# Reading a minibinder's interface with Cmr5

The surface this binder covers is mostly helical, a mix of nonpolar and small polar side chains with lysines at one end and glutamates and arginines toward the other. It belongs to Cmr5, a CRISPR type III-B/RAMP module-associated protein from Thermocrinis. The binder has 64 residues and lays two helices against it.

Target sequence: MRSKVQKLAQLAYECVKEVKGKEFASKYLAYARKLPSMITYNGLLTTVAFAKTKAKKEDAWRKLLEHLEKFLRKEGIKQDNKDLIEFLSEREVQEYRFITKRVLDFSQWLKRVAEGEIEDEGKAD

Starting binder: GELSEEELIEFLRELKQQRRELFEGMAYDPDTTEEEYLEFAEEAEKAIDRQIRRVLEELERRRS

Modelled complex:
Amino acid sequence: MRSKVQKLAQLAYECVKEVKGKEFASKYLAYARKLPSMITYNGLLTTVAFAKTKAKKEDAWRKLLEHLEKFLRKEGIKQDNKDLIEFLSEREVQEYRFITKRVLDFSQWLKRVAEGEIEDEGKAD
Amino acid sequence: GELSEEELIEFLRELKQQRRELFEGMAYDPDTTEEEYLEFAEEAEKAIDRQIRRVLEELERRRS
């Protein structure tokens, strides 16, 4: 049976695999590097609102937002088709704080895996 | 488990800080237009205020 850490790492790898090789991959990496600090310092609601706005014009942000939603669905946290910001804004305080911690954990795995799989400047492996 | 009153007060402080930083941190990203900033800032502010209200309501409930 896989541990919680193994499940987070595997989903992060699957998400990054969808992006590897795409024209926007280097931007996805850059944004994945920022994501944990954005959640920590700006909060999850601000981060998701920002990502939603940027996703209208940037494929990298659209994929990151898609991957955050995929995580929430895989965790059983989100099961509806509501917009992510609306879903989060409707959570009770304890649930919202729990979700924030879970998304932060996932975002750190996304960053780690993206750094290992996507080369931003050095294409030398 | 339920948050303690102390944890609720700390969370309220965090939400208020996040609300203040909404207008300073991301507004200075050179890749974000003024239109984009106004769009996400309005949506984020509304959502943060709903959470602040919930924290205040929970604190009030415990005092009644």

All structures here are computer models, and every effect on binding is predicted from them rather than measured. Each variant is built on the current lead, the best design so far, and compared with it. Changes are always made in the binder.

## 1. Glu14, Glu21 and Gln51

Does changing Glu14 to Trp, Glu21 to Ile and Gln51 to Asp give tighter or looser predicted binding?

Far looser, and the complex cannot be modelled reliably. In the starting design, Glu14 forms a salt bridge with target Arg97, Glu21 only grazes the target, and Gln51 meets target Tyr96 and hydrogen-bonds to the backbone of Arg91. Tryptophan cannot make that salt bridge, and aspartate has no side-chain donor for the bond, but no single change can be blamed.

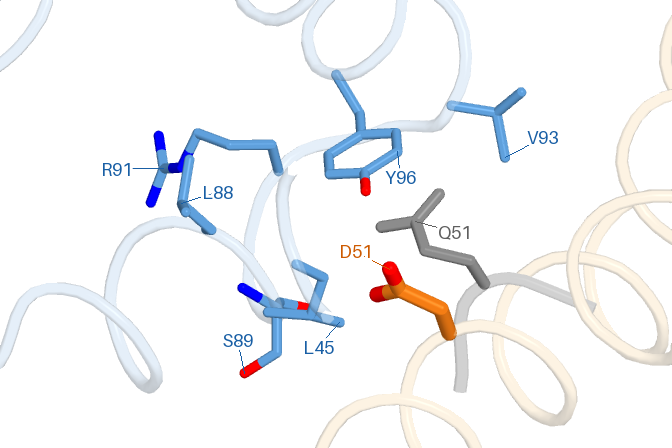
Gln51 to Asp near target Arg91 and Tyr96, with the old side chain gray, the new one orange and target residues blue. These views use one predicted model apiece and draw its polar contacts as dashes; the text follows the consensus of the predictions, so the two can differ.

## 2. Ala44

Would you expect Ala44 to Glu to loosen the binder's hold?

Yes, the predicted hold is much weaker, with no dependable placement of the binder. Ala44, on the second helix, rests against target Thr46. A longer, charged side chain probably finds too little room and too little water there.

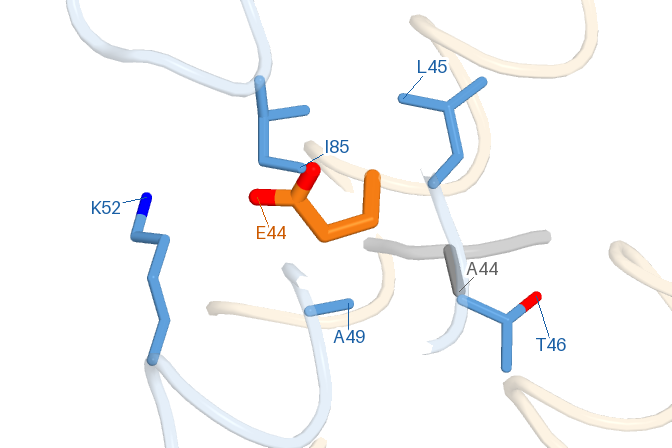
Ala44 to Glu beside target Leu45, Thr46 and Ala49.

## 3. Glu36, Phe40 and Arg50

What is the net effect of Glu36 to Asp, Phe40 to Gln and Arg50 to Tyr?

A large predicted loss, again without a trustworthy arrangement. In the current lead, Glu36 and Arg50 form salt bridges with target Lys54 and Glu86 respectively, while Phe40 covers target Ala49 and Phe50. Shortening the acid, replacing the ring with an amide or removing the positive charge could each contribute.

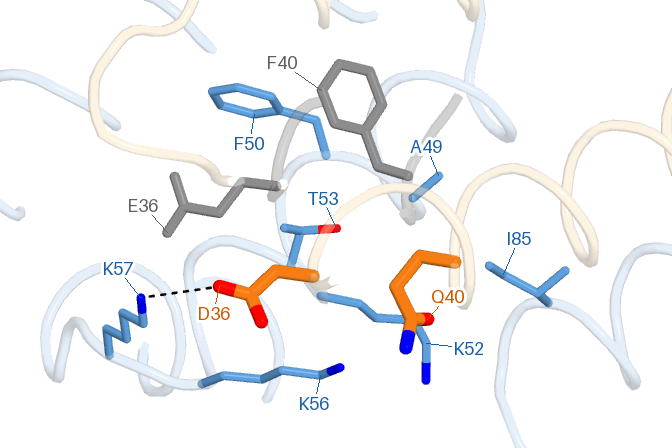
Phe40 to Gln and Glu36 to Asp near target Ala49, Phe50 and Thr53.

## 4. Phe40

With Phe40 to His alone, is binding tighter or looser?

Looser, by prediction. Histidine keeps target Ala49 but leaves Phe50 for Lys52, Thr53 and Lys56. Binder Glu36 also loses its salt bridge, and binder Asp31 comes near the like-charged target Glu58. The smaller, more polar ring appears to be a poorer partner for this nonpolar patch.

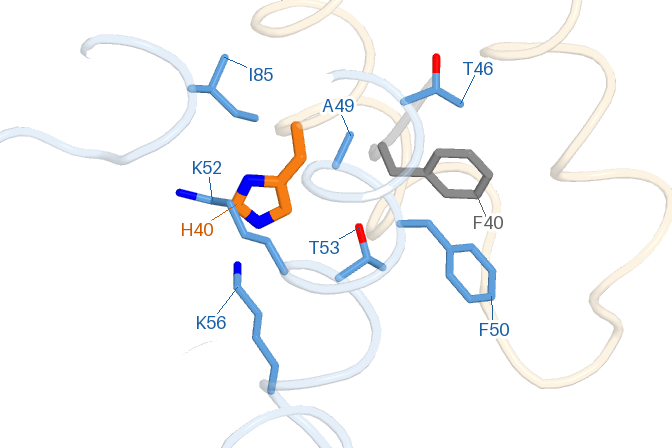
Phe40 to His among target Ala49, Phe50, Lys52, Thr53 and Lys56.

## 5. Leu22, Glu39 and Glu43

Should Leu22 to Met, Glu39 to Tyr and Glu43 to Asp weaken the hold?

Yes, the models weaken it greatly. Met22 only brushes target Thr46, where leucine sat snugly. Tyr39 swaps a salt bridge with target Lys56 for a hydrogen bond, and the shorter Asp43 no longer pairs with target Lys52. Binder Ala44 and Ile48 lose their contacts too, so the cost may be widely spread.

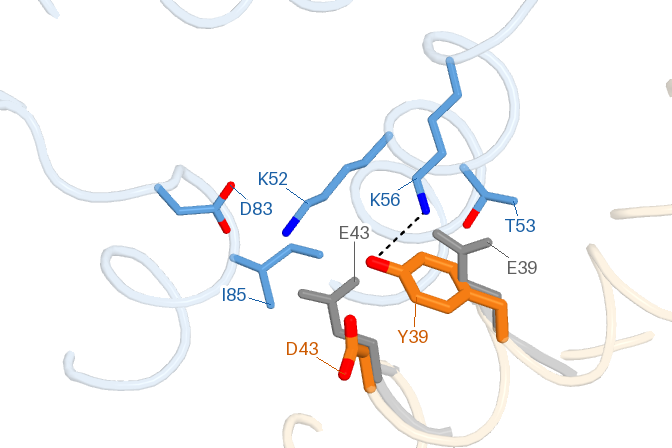
Glu43 to Asp and Glu39 to Tyr near target Lys52, Lys56 and Ile85.

## 6. Ala47

What does Ala47 to Tyr do to binding overall?

It brings a large predicted loss and leaves the binder's position uncertain. Alanine's methyl group lies against target Leu45. The helices probably approach too closely here to take a tyrosine ring without shifting.

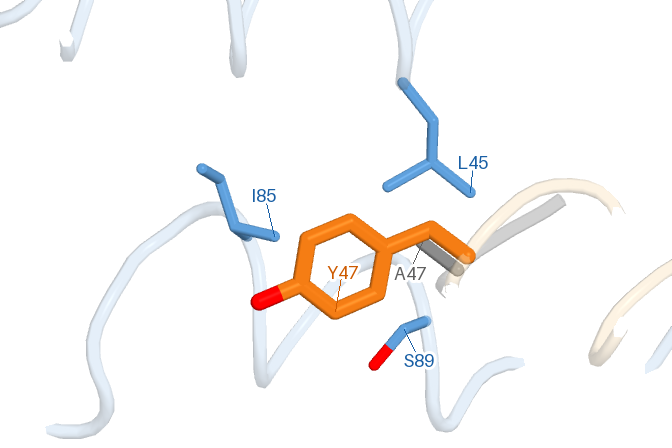
Ala47 to Tyr beside target Leu45, Ile85 and Ser89.

## 7. Glu39

Does Glu39 to Gln bind more tightly or more loosely than the current lead?

More loosely, in the prediction. Glutamine is similar in size but neutral. The salt bridge with target Lys56 becomes a hydrogen bond, and contact with target Thr53 disappears. Either loss might contribute at this lysine-rich end of the site.

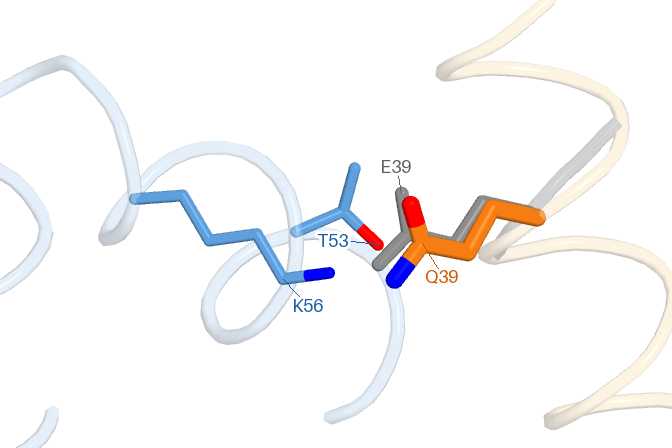
Glu39 to Gln near target Thr53 and Lys56.

## 8. Arg54

Would you expect Arg54 to Lys to loosen the hold?

No, it is predicted to tighten it, and this variant becomes the current lead. Arginine hydrogen-bonded to the backbone of target Ser89 and lay against Glu90. Lysine keeps Glu90, adds Arg91 and forms a salt bridge with Glu92, while binder Gln51 takes over bonding to the Ser89 backbone. The slimmer side chain may fit better beside this acidic loop.

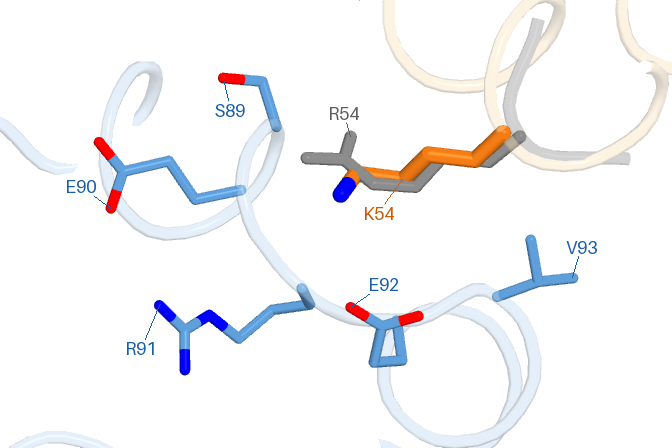
Arg54 to Lys beside target Ser89, Glu90, Arg91 and Glu92.

## 9. Gly25, Asp31 and Gln51

What is the net result of Gly25 to Val, Asp31 to Gly and Gln51 to Met?

A predicted gain, so all three join Lys54 in the current lead. Gly25, on the first helix, had no lasting contact, whereas valine reaches target Asn42 and Phe50. Nearby, binder Tyr28 now meets target Lys34 and Met38 and hydrogen-bonds to Asn42. Loop position 31 gives up a backbone hydrogen bond to target Lys54. Met51 trades glutamine's hydrogen bonds for packing against target Ser89, Val93 and Tyr96.

This comparison cannot divide the credit. The gain also comes despite binder Lys54 losing its bridge to target Glu92, so that pairing seems dispensable.

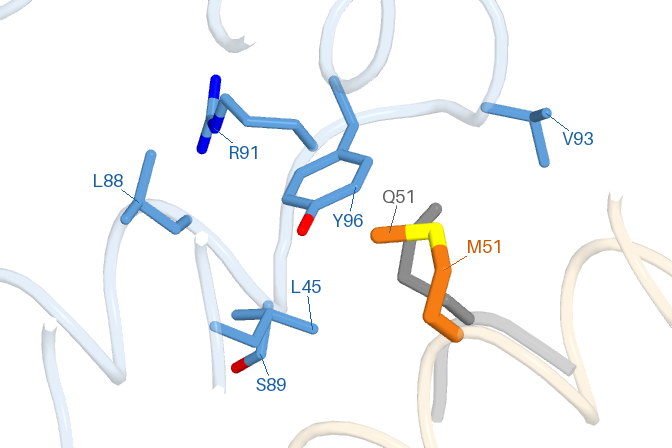
Gln51 to Met among target Ser89, Val93 and Tyr96.

## 10. Met51

Is binding tighter or looser after reversing one change, Met51 to Gln?

Neither: predicted binding is about equal, and methionine stays. Glutamine restores hydrogen bonds to the backbone of target Ser89 and Arg91, and binder Lys54 regains its bridge. Both side chains suit the site, which suggests that the preceding gain came from Val25, Gly31 or the pair.

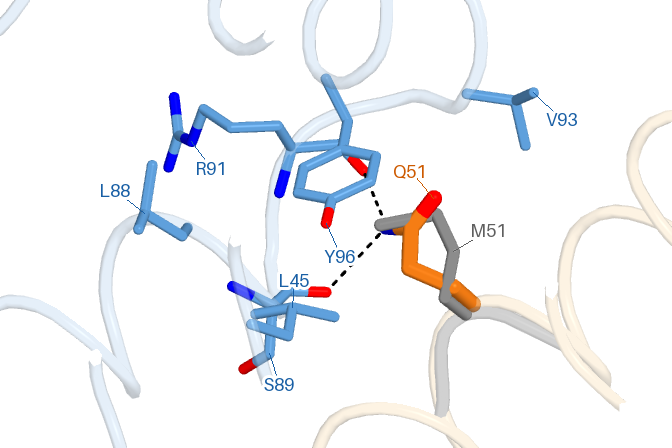
Met51 to Gln near target Leu45, Ser89, Arg91 and Tyr96.

## 11. Leu22, Thr32 and Glu36

Would Leu22 to Ser, Thr32 to Glu and Glu36 to Thr loosen the hold?

Yes, the computed hold is weaker. Little Ser22 hardly reaches target Thr46. Glu32 gains a salt bridge with target Lys54, but gives up threonine's contact with Phe50 and sits near Glu58. Thr36 loses its own bridge to that lysine. The ion pair has merely moved while packing is lost, which may explain the combined result.

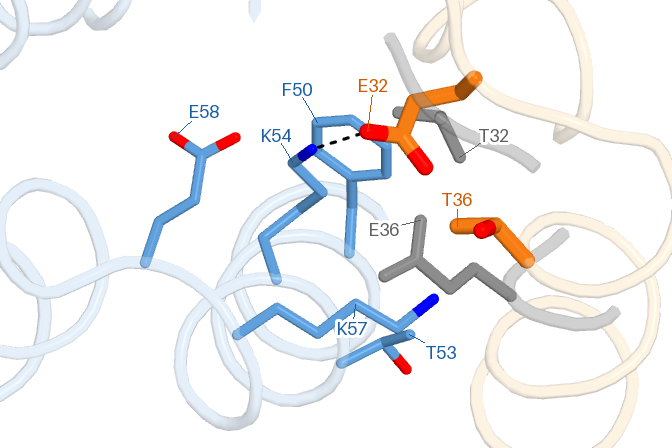
Thr32 to Glu and Glu36 to Thr near target Phe50, Lys54 and Glu58.

## 12. Phe11, Glu39 and Val55

How do Phe11 to Asp, Glu39 to Trp and Val55 to Tyr net out?

To no clear predicted effect, and none is kept. Asp11 gives up packing with target Val93, Tyr96 and Arg97 for a salt bridge to Arg97, which binder Glu7 now pairs with too. Tyr55 still meets target Val93. Trp39 lies against target Lys56 without a salt bridge, so an acid at 39 is not indispensable, though gains and losses may be cancelling.

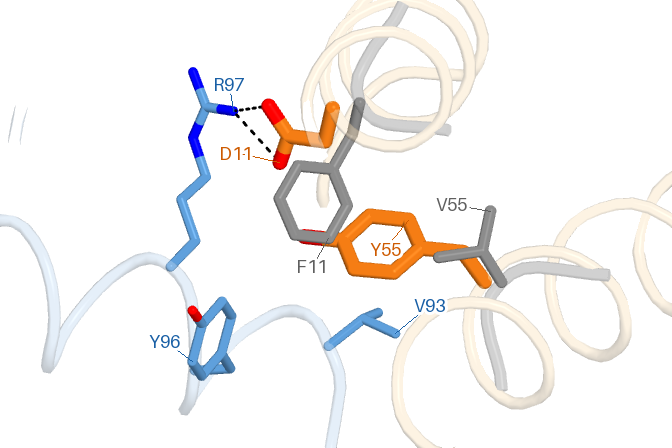
Phe11 to Asp and Val55 to Tyr beside target Val93, Tyr96 and Arg97.

## 13. Glu43

Does Glu43 to Asn make binding tighter or looser?

Neither, as modelled. Glutamate touches target Ile85 and pairs with Lys52, but also lies near Asp83. Asparagine has only faint contact with target Ala49 and Thr53. Losing an attraction and a repulsion together may leave the balance even.

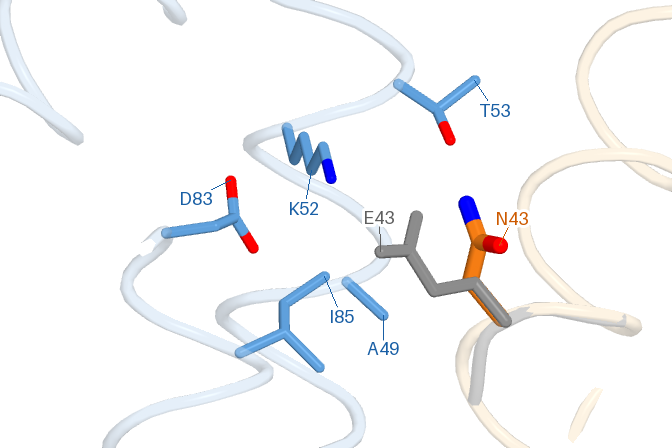
Glu43 to Asn near target Lys52, Asp83 and Ile85.

## 14. Ile48

Would you expect Ile48 to Leu to weaken the hold?

No, the predicted hold is essentially unchanged. Both isomers offer a nonpolar surface to target Leu45, so the position of the branch seems to matter little. Isoleucine stays.

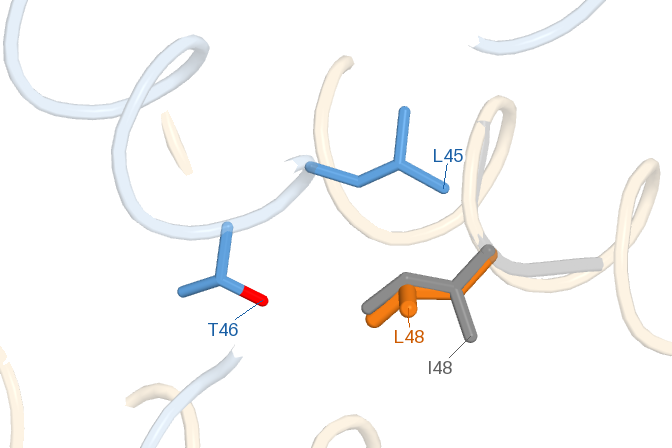
Ile48 to Leu beside target Leu45 and Thr46.

## 15. Glu39, Phe40 and Ala47

What is the overall effect of Glu39 to Trp, Phe40 to Ile and Ala47 to Tyr?

A large predicted loss. Trp39 leaves target Lys56, and Ile40 keeps target Phe50 and Thr53 but misses Thr46 and Ala49. Tyr47 adds contact with target Ser89, yet binder Tyr28 loses packing with target Lys34 and Asn42. Tyr47 is a suspect because it was costly alone, although the others may contribute.

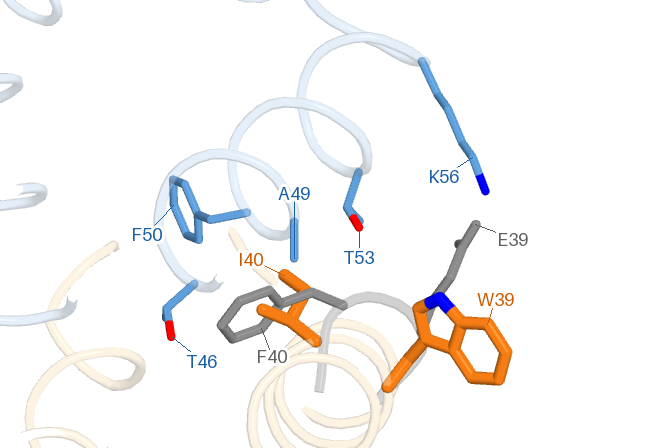
Phe40 to Ile and Glu39 to Trp near target Ala49, Phe50, Thr53 and Lys56.

## 16. Arg50

Does Arg50 to Ala bind more tightly or more loosely?

It is predicted to bind about as well. Arginine hydrogen-bonds to target Ser89 and lies along Glu90, while alanine only skims Ser89. Those contacts may be worth little, or may be offset by a new bond from binder Lys54 to the backbone of target Arg91.

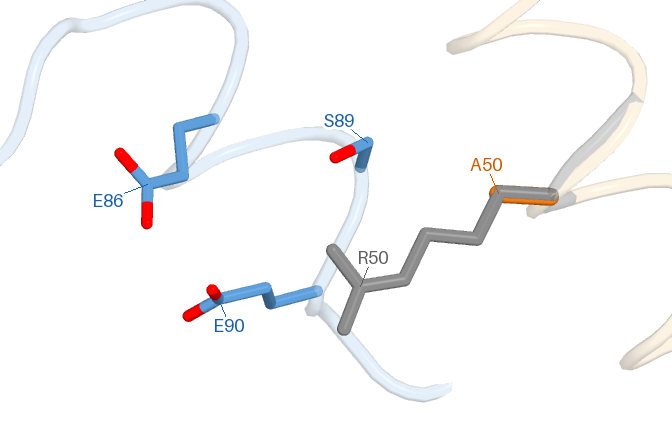
Arg50 to Ala near target Glu86, Ser89 and Glu90.

## 17. Gly1, Gln18 and Phe40

Should Gly1 to Asp, Gln18 to Leu and Phe40 to Trp loosen the hold?

Yes, sharply in the prediction, and no credible complex emerges. In the current lead, Gly1 bonds through its backbone to target Gln94, Gln18 touches target Asn42, and Phe40 nestles among target Thr46, Ala49, Phe50 and Thr53. Tryptophan may overfill that space, but it is not tested alone.

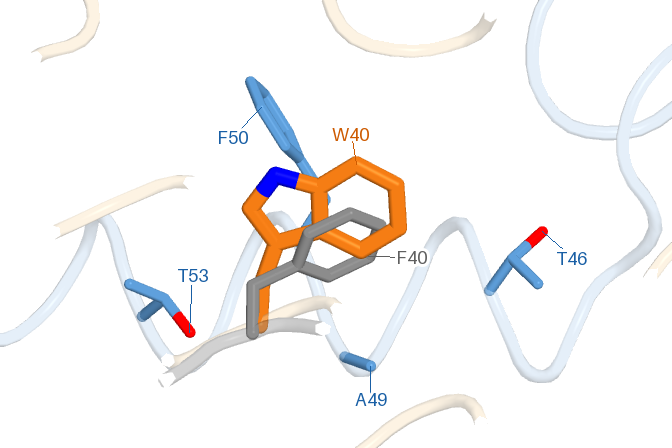
Phe40 to Trp among target Thr46, Ala49, Phe50 and Thr53.

## 18. Glu2, Leu8 and Glu43

What net effect follows from Glu2 to Arg, Leu8 to Asp and Glu43 to Leu?

None to speak of is predicted. Positions 2 and 8 have at most glancing contact before and after. Leu43 lies against target Ala49, Lys52 and Ile85, dropping both the salt bridge and the repulsion. As with asparagine, the charge here appears optional.

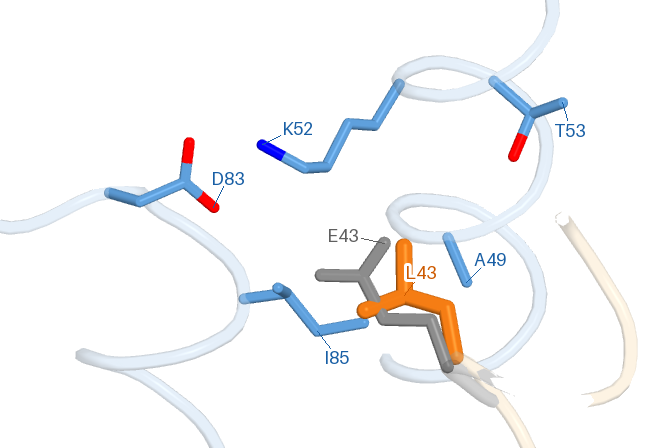
Glu43 to Leu beside target Ala49, Lys52 and Ile85.

## 19. Val25

Is binding tighter or looser with Val25 to Phe?

About the same, by prediction, so valine stays. The ring keeps target Asn42 and Phe50 and adds Met38, Thr46 and Thr47, while binder Ile48 moves from target Leu45 to Thr46. There is room here, but the contacts do not explain why filling it brings no gain.

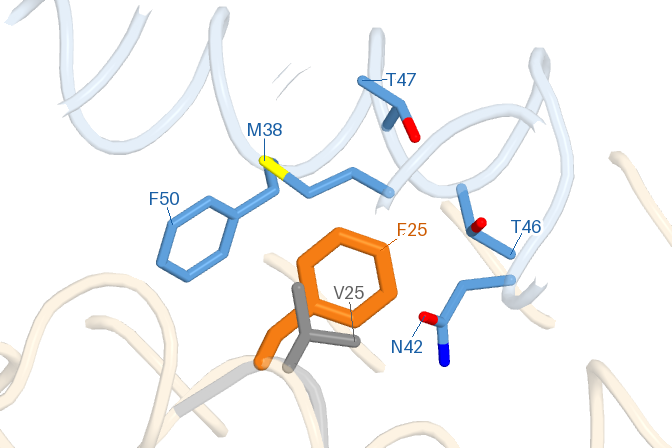
Val25 to Phe among target Met38, Asn42, Thr46, Thr47 and Phe50.

## The resulting design

The best design is variant 9, carrying Gly25 to Val, Asp31 to Gly, Gln51 to Met and Arg54 to Lys. It is predicted to bind far better than the start, and its interface is modelled with confidence.

Final binder: GELSEEELIEFLRELKQQRRELFEVMAYDPGTTEEEYLEFAEEAEKAIDRMIRKVLEELERRRS

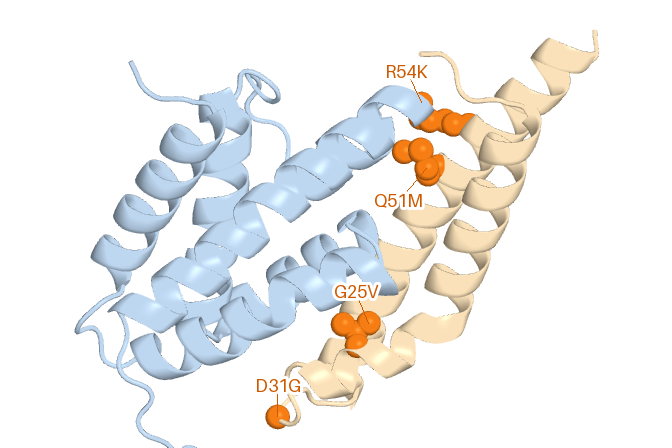
The whole final complex, with the target pale blue, the binder pale orange and side chains that differ from the start as orange spheres.

## What this target wants

The predictions favor a close-fitting, largely nonpolar center against target Leu45, Thr46, Ala49 and Phe50. On the binder, that means phenylalanine at 40, small side chains at 44 and 47, and isoleucine or leucine at 48. Leu22 is probably worth keeping, though it is never changed alone.

Beside target Asn42 and Phe50, the models favor valine or phenylalanine at binder position 25, with Gly31 alongside. Binder Tyr28, Asp29 and Thr32 extend this part of the interface, but their individual worth is unknown.

At the edges, the predictions prefer lysine to arginine at binder position 54 and glutamate to glutamine at 39, and binder Glu36 supplies a salt bridge to target Lys54. Position 51 takes methionine or glutamine, while 43 and 50 can lose their charges at little predicted cost.

The clearest things to avoid, according to the models, are glutamate at binder position 44, tyrosine at 47 and histidine at 40, where every other replacement tried also belongs to a much weaker variant.